The target is a methyltransferase type 11 domain-containing protein.

Target sequence: MKIVLGAGRTSFSGWVSTQQNELNLLNRKKFEQRFSENSIDAMLAEHVWEHMAMEDGIIAAQNCYDFLKPGGYLRCAVPDAYFRNEEYQKLVQVGGPGPADHAAATHKIVYNYHTFSQVFKKAGFEVDLLEYCDEEGNFHYTYWNEDDGKVGRSFRYDTRNSMNKLGMVSVIIDAKKPLVMTLSSYK

Starting nanobody, numbered sequentially along the chain: QVQLQESGGGLVQPGGSLRLSCAASGRTSGILQMSWFRQAPGKEREFVAVARLITGSTFYADSVQGRFTVSRDDAKNTVYLQMNSLKPEDTAVYYCAIDLLTIEALEFDYWGQGTQVTVSS

Predicted starting complex, target first:
């Protein structure tokens, strides 16, 4: 089974859409009512984590980890704090661009590739970077198959991007649950 | 900043029971989870059990499922490992580890010194 977290009006063939009021990522009982532990093949979350404080983001990642199969994954995308575009940063900032009804008004954090990766590593995931800006603002991407989870606000799929100018990018990761349970490293 | 103290190890016959304790002291606010690992001579350290202190879930390695139980005392920042139906292959040094609810540095993971468990007839 493949699920979309915080899907809104999005729908993808072969994916089950879920909404925040049906599946609250901070409420383990909501997961337990629908799923068994270690049962989900894949999860997709586009622009969900920026609406949670960092600590809540770790808790949400831990809940997702517990319900993914070993070898399963969570594809996650958020606004990128390292993208050097002043208009973009104004829109995605904590509290959004000003209007209370703007979708970004409830943003609680702006991640970069490092801080976003560490949230999921803390929950036990191995993290692959698919799209991100580095500390110098340079954009990087690796090919990813849309059939494995399509991110609309991405290099290839957002119409605000053109050959000459990037207008909308995300930090996009695949957070992979190891085949063997390896909670917290040890020495 | 955080210190872990395991106790409760010892020598026990096959089929016997032991209860291990792991107490966290020092800067203990915001503990995400407490875990048990073990290492037998000549083998790699392996996962045994975890108590997720915020979400409330527990998980066990397949080799101990149904025989070992993790419990906790949140007021004391203490996790217990009740080990029943012990087998010779459970012989190992048992380590407690904690993770804090933070990403500031992943090196804030802390480990105890370990306690020896020996199962021998």
């Amino acid at each position: 089974m493949k699920i979309v977290l915080g899907a809104g009006r999005t729908s993808f063939s072969g994916w089950v859409s879920t909404q925040q009021n049906e599946l609250n990522l901070l409420n383990r009982k909501k997961f337990e009512q629908r799923f068994s532990e270690n049962s989900i093949d894949a999860m997709l979350a586009e622009h969900v984590w920026e609406h949670m404080a960092m600590e809540d983001g770790i808790i949400a990642a831990q809940n997702c980890y517990d319900f993914l199969k070993p070898g399963g994954y969570l594809r996650c995308a958020v606004p990128d704090a390292y993208f050097r575009n002043e208009e973009y940063q104004k829109l995605v900032q904590v509290g959004g661009p000003g209007p209370a009804d703007h979708a970004a008004a409830t943003h609680k954090i702006v991640y970069n590739y490092h801080t976003f990766s560490q949230v999921f590593k803390k929950a036990g995931f191995e993290v692959d970077l698919l799209e991100y800006c580095d500390e110098e603002g340079n954009f990087h991407y690796t090919y990813w198959n849309e059939d494995d989870g399509k991110v609309g606000r991405s290099f290839r799929y957002d119409t605000r991007n053109s050959m000459n100018k990037l207008g909308m990018v995300s930090v996009i990761i695949d957070a992979k649950k190891p085949l063997v349970m390896t909670l917290s490293s040890y020495k | 900043q955080v210190q872990l103290q395991e106790s409760g190890g010892g020598l026990v016959q096959p089929g016997g029971s032991l209860r291990l304790s792991c107490a966290a002291s020092g800067r203990t606010s915001g503990i995400l989870q407490m875990s048990w690992f073990r290492q037998a001579p000549g083998k790699e350290r392996e996962f045994v059990a975890v108590a997720r202190l915020i979400t409330g879930s527990t998980f066990y390695a397949d080799s101990v499922q149904g025989r070992f139980t993790v419990s906790r005392d949140d007021a004391k920042n203490t996790v217990y490992l009740q080990m029943n139906s012990l087998k010779p292959e459970d012989t190992a040094v048992y380590y407690c580890a904690i993770d804090l609810l933070t990403i500031e540095a992943l090196e804030f993971d802390y480990w105890g010194q370990g306690t020896q468990v020996t199962v021998s007839s």

All structures and outcomes here are computed, so a prediction, not an assay, decides each verdict.

Does combining Q33D, E107G and F108Y damage the starting nanobody's binding to the target?

Prediction: It doesn't; binding improves. In CDR1, Asp33 keeps the hydrogen bond that Gln33 makes to the target's Gln62. In CDR3, Glu107 and Phe108 have no steady partners, while their replacements just graze the target, Gly107 at Lys122 and Lys187, and Tyr108 at Tyr186. Binder residues Arg52, Ser57 and Thr102 also gain hydrogen bonds. No single mutation can take the credit, and all three carry forward into the parent, the best design so far.

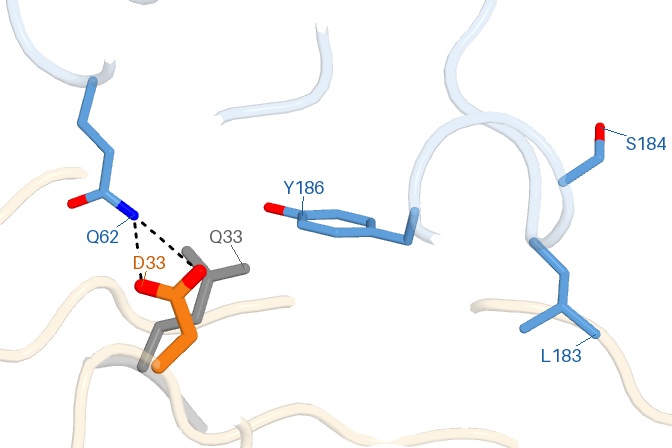
Q33D near the target's Gln62 and Tyr186, with the old side chain gray, the new one orange and target residues blue. Dashes in these pictures mark polar contacts in a single prediction; some don't hold up in repeat predictions, and the text doesn't count them.

Is D99E with G107T a gain-of-affinity pair?

Prediction: No, it reduces affinity sharply. The parent's Asp99, in CDR3, forms a salt bridge with the target's Lys122, which Gly107 also brushes. Glutamate keeps the charge but reaches farther, and threonine adds a branched side chain. Either might disturb the fit around this lysine, but the candidate has no reliable pose to examine.

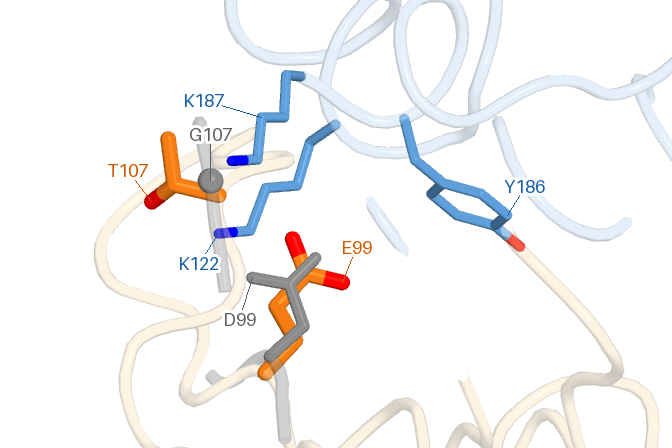
D99E and G107T laid onto the parent's pose, near the target's Lys122, Tyr186 and Lys187.

Do D33Q and A105M compromise recognition of the target?

Prediction: Yes, recognition is compromised. The restored Gln33 still hydrogen-bonds to the target's Gln62, and Met105 in CDR3 keeps alanine's backbone hydrogen bond to the target's Lys122. The binder's Ser57 loses a bond to the target's Arg28, but the contacts at the mutated sites do not explain the decline.

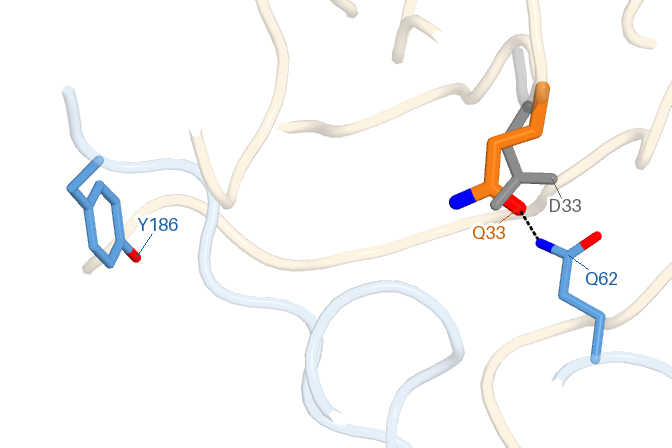
D33Q beside the target's Gln62 and Tyr186.

Is the candidate with T102N and A105S better, worse or the same as the parent for binding?

Prediction: Better. Both CDR3 positions hydrogen-bond to the target's Lys122 through the backbone, before and after. Small polar side chains may suit the loop around this charged residue, though no new contact accounts for the gain. Both mutations join the parent.

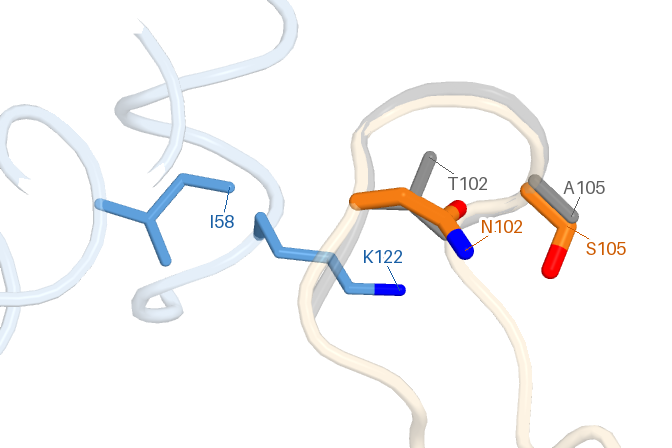
T102N and A105S near the target's Ile58 and Lys122.

Do R52Q and D109E damage binding?

Prediction: They do; binding suffers greatly, and no dependable pose emerges. In the parent, Arg52 of CDR2 lies against the target's Gln62, forms a salt bridge with Asp66 and hydrogen-bonds to the backbone of Ala123. Glutamine is shorter and cannot pair charges. The binder's Asp109, in CDR3, only skims the target's Lys122, so losing the arginine is the likelier cause, although it is not tested alone.

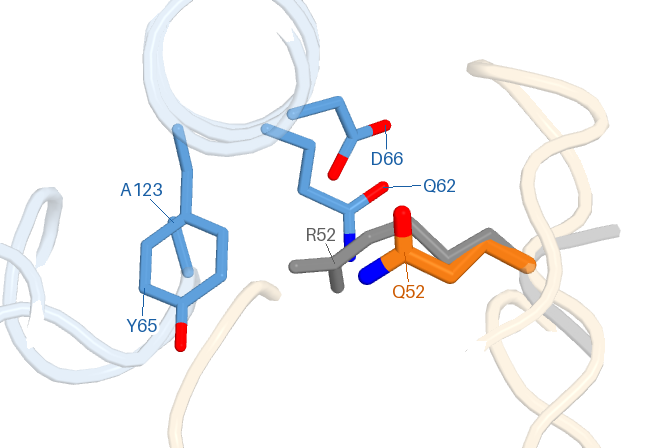
R52Q laid onto the parent's pose, near the target's Gln62, Tyr65, Asp66 and Ala123.

Do L32F and R52S bring a gain in affinity?

Prediction: No, affinity falls steeply. The parent's Leu32, in CDR1, nestles among the target's Ile58, Gln62 and Lys122, where a phenyl ring may be too bulky. Serine at binder position 52 has neither the reach nor the charge to pair with the target's Asp66. The pose is again too uncertain to show what replaces these contacts.

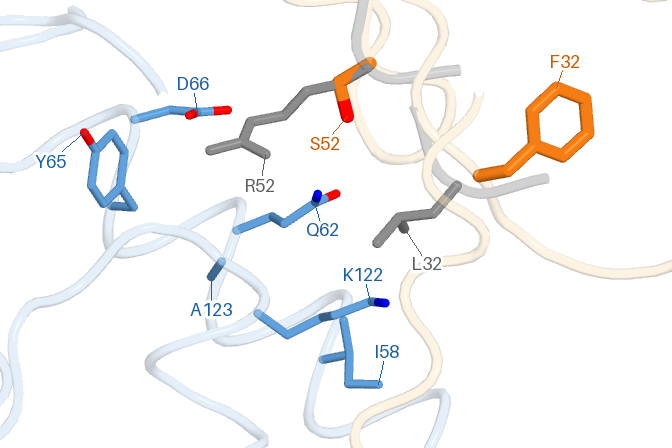
L32F and R52S laid onto the parent's pose, near the target's Ile58, Gln62, Asp66 and Lys122.

Is recognition compromised by L32Q and F59K?

Prediction: Yes, severely. Gln32 trades leucine's packing for a hydrogen bond to the backbone of the target's Lys122. In CDR2, Phe59 rests on the target's Tyr65 and Met181; Lys59 keeps Met181, loses Tyr65 and forms salt bridges with Glu37 and Asp66. The new polar bonds apparently cannot repay the lost hydrophobic packing.

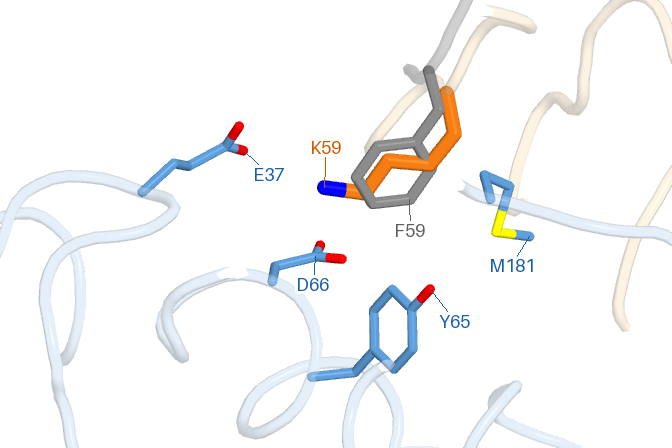
F59K among the target's Glu37, Tyr65, Asp66 and Met181.

With V50P and F59H, is binding better, worse or the same?

Prediction: Much worse. Val50 in CDR2 packs against Leu183 in the target's C-terminal tail, whereas Pro50 holds no lasting contact and may distort the binder's strand. His59, smaller and more polar than phenylalanine, keeps the target's Met181 but loses Tyr65. Both mutations thin the hydrophobic contact, which plausibly explains the drop.

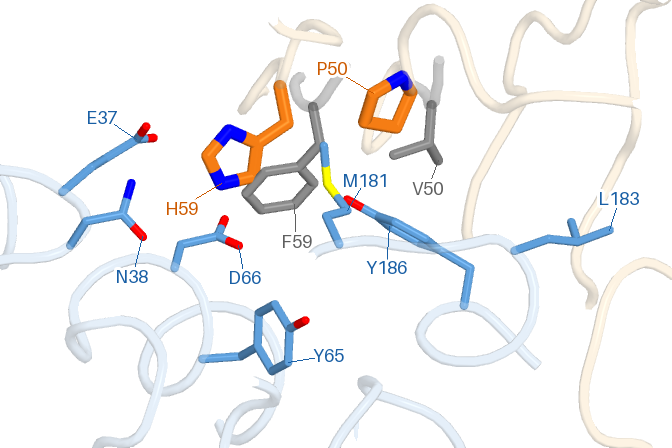
V50P and F59H near the target's Tyr65, Met181, Leu183 and Tyr186.

Does S57G damage binding to the target?

Prediction: It doesn't; binding improves. The parent's Ser57, in CDR2, hydrogen-bonds to the target's Glu37 and Asp66, while Gly57 makes only glancing contact with Arg28 and Asp66. The binder's Arg52 now packs against that aspartate, though it loses its bond to the target's Ala123. Glycine may give the loop room to settle, and the serine's hydrogen bonds appear dispensable. S57G is carried forward.

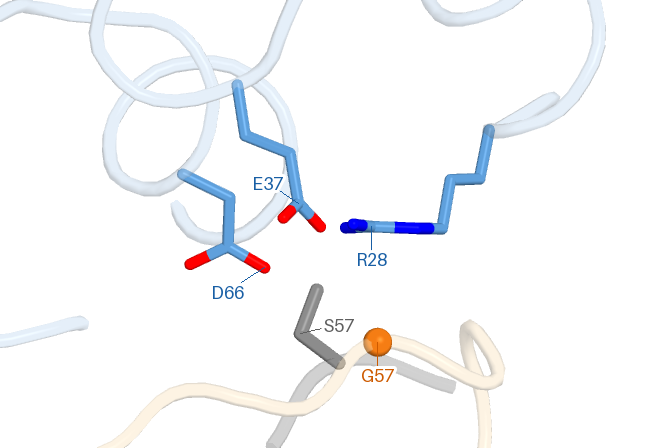
S57G near the target's Arg28, Glu37 and Asp66.

Do T55I, L100M and L101R together raise affinity?

Prediction: No, they reduce it greatly. In CDR2, Ile55 turns threonine's light touch into packing on the target's Ile59, Gln62 and Asn63. In CDR3, Met100 keeps leucine's backbone bond to the target's Lys122. Arg101 gains a salt bridge with the target's Asp56 and a bond to the backbone of Glu55, but gives up leucine's contact with Ile58. Farther away, binder residues lose packing on the target's Tyr65, Met181 and Thr182, suggesting that the new contacts cost some of the overall fit.

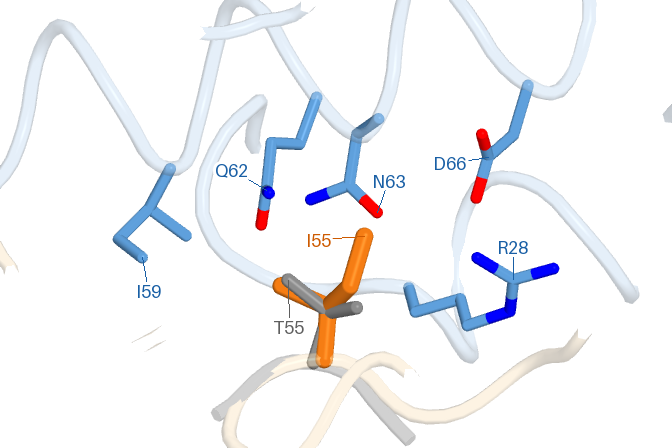
T55I near the target's Ile59, Gln62 and Asn63.

Do I54W and L100E compromise recognition?

Prediction: Yes, recognition suffers. Trp54 in CDR2 leans on the target's Ile59 just as isoleucine does, so the larger ring finds no additional partner. Glu100 keeps the backbone bond to the target's Lys122 but forms no salt bridge with it. These contacts leave the loss unexplained.

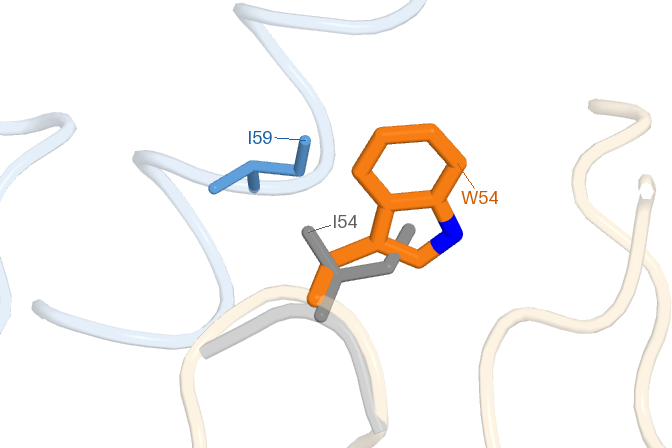
I54W beside the target's Ile59.

Is the V50Y candidate better, worse or the same as the parent for binding?

Prediction: Worse. Tyr50 reaches the target's Tyr186 but abandons valine's contact with Leu183. The binder's framework also loses packing, Phe37 on the target's Ser184 and Ser185, and Phe47 on Thr182. Since this is the only mutation, the ring probably unseats the target's tail, which a compact valine accommodates.

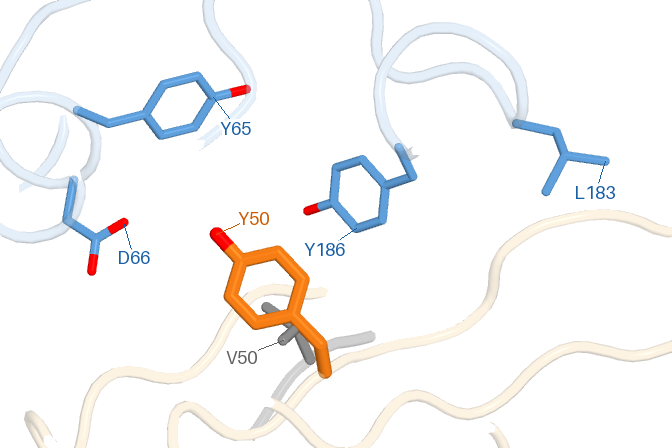
V50Y near the target's Tyr65, Asp66, Leu183 and Tyr186.

Does I103V damage binding?

Prediction: It doesn't; binding is about the same. Ile103 in CDR3 sits against the target's Met54, Gln118 and Val119, with a backbone hydrogen bond to Gln118. Val103 keeps that bond and exchanges Val119 for Ile58. This largely hydrophobic patch seems to accept either branched side chain, and the parent retains isoleucine.

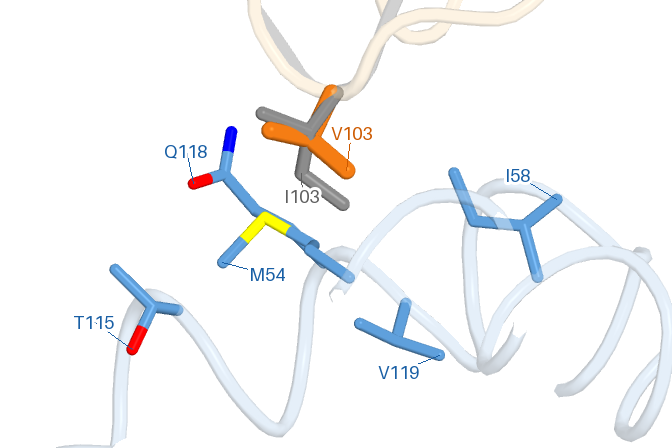
I103V among the target's Met54, Ile58, Gln118 and Val119.

Is N102W with Y108R a gain-of-affinity pair?

Prediction: No, it reduces affinity. Trp102 loses asparagine's backbone bond to the target's Lys122, and neighboring Ile103 loses its own to the target's Gln118. Arg108 finds no steady partner where tyrosine brushes the target's tail. The bulky tryptophan may shift the CDR3 backbone, but the two mutations cannot be separated.

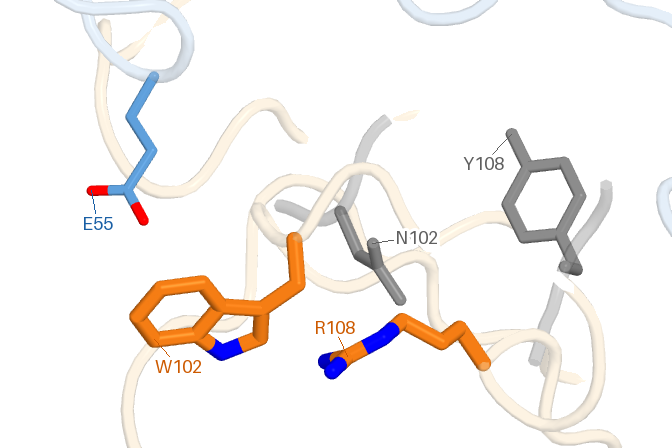
N102W and Y108R, with the parent laid onto the new pose and the target's Glu55 drawn.

Do R52Y and L106M compromise recognition of the target?

Prediction: Yes, severely, and the candidate has no trustworthy pose. Tyrosine cannot reproduce Arg52's salt bridge to the target's Asp66. The parent's Leu106, in CDR3, packs along the target's Gln118, Lys121 and Lys122, where a more flexible methionine may fit differently. Every candidate lacking Arg52 loses its reliable pose, which points to the arginine, although each carries a second mutation.

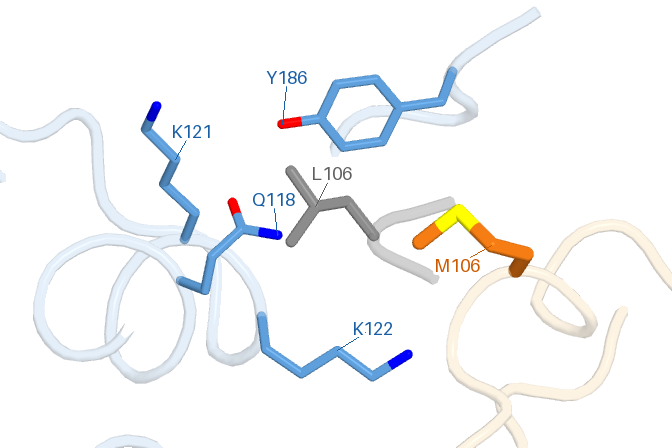
L106M laid onto the parent's pose, near the target's Gln118, Lys121 and Lys122.

Is binding better, worse or the same with D33R, I103V and Y108F?

Prediction: Far worse. Arg33 gives up aspartate's hydrogen bond to the target's Gln62 and reaches instead to Tyr186 and the backbone of Lys122. Val103 keeps its hydrophobic patch but loses the backbone bond to the target's Gln118. Phe108 packs on the target's Tyr186, while the binder's framework loses contacts along the tail. Because I103V alone changes little, the long, oppositely charged Arg33 is a reasonable suspect, though Phe108 may contribute.

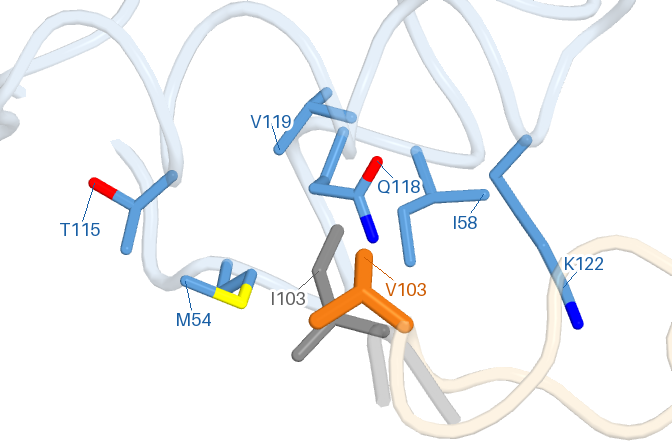
I103V near the target's Met54, Ile58, Gln118 and Val119.

Do L32Y and F59V damage binding?

Prediction: They do; binding suffers badly. Tyr32 keeps none of leucine's packing on the target's Ile58, Gln62 and Lys122. Val59 only grazes the target's Asp66 and Met181, where phenylalanine spans Tyr65, Met181 and Leu183. The binder's Leu100 and Leu101 lose contacts too. One replacement seems too large for its site and the other too small.

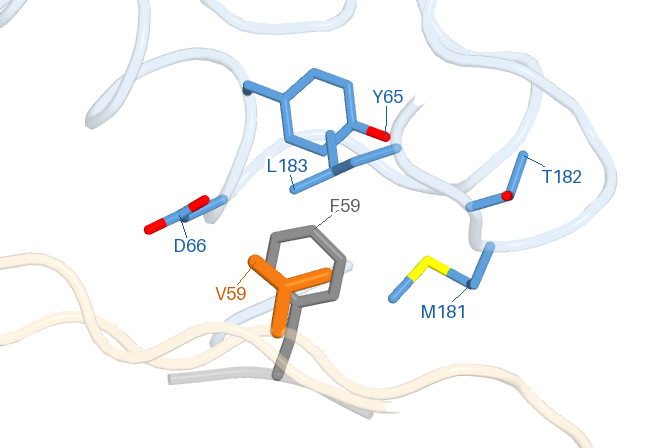
F59V near the target's Tyr65, Asp66, Met181 and Leu183.

The best design overall carries Q33D, S57G, T102N, A105S, E107G and F108Y. It is predicted to bind far better than the starting nanobody, with a confidently modelled interface.

Final sequence: QVQLQESGGGLVQPGGSLRLSCAASGRTSGILDMSWFRQAPGKEREFVAVARLITGGTFYADSVQGRFTVSRDDAKNTVYLQMNSLKPEDTAVYYCAIDLLNIESLGYDYWGQGTQVTVSS

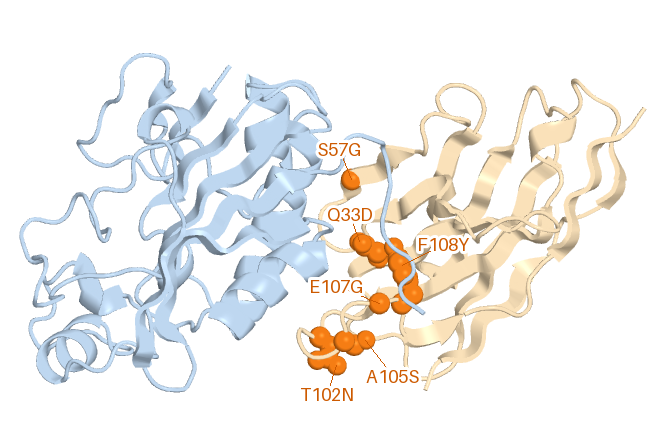
The final complex, with the target pale blue, the binder pale orange and side chains that differ from the start as orange spheres.

On the target's helices, the predictions favor a binder that surrounds Lys122, using Asp99 for a salt bridge and the backbones of Leu100, Asn102 and Ser105 for hydrogen bonds. They also favor a long, positive Arg52 to pair with the target's Asp66, and a short Asp33 to bond with its Gln62. Aliphatic side chains cover the adjacent surface: the binder's Leu32 and Leu101 on the target's Ile58, Ile54 on Ile59, Leu106 along Lys121, and isoleucine or valine at 103 on Met54.

Along the target's tail, the predictions favor an aromatic Phe59 spanning the target's Tyr65, Met181 and Leu183, with a compact Val50 that leaves room for the framework's Phe37, Phe47 and Trp111. Glycine is preferred to serine at binder position 57.

The predictions disfavor replacing the binder's Arg52, Leu32 or Phe59, putting large rings at its positions 50, 54 or 102, and trading hydrophobic packing for new salt bridges. Of these cautions, only the one at position 50 rests on a mutation tested alone; the others are inferred from combinations.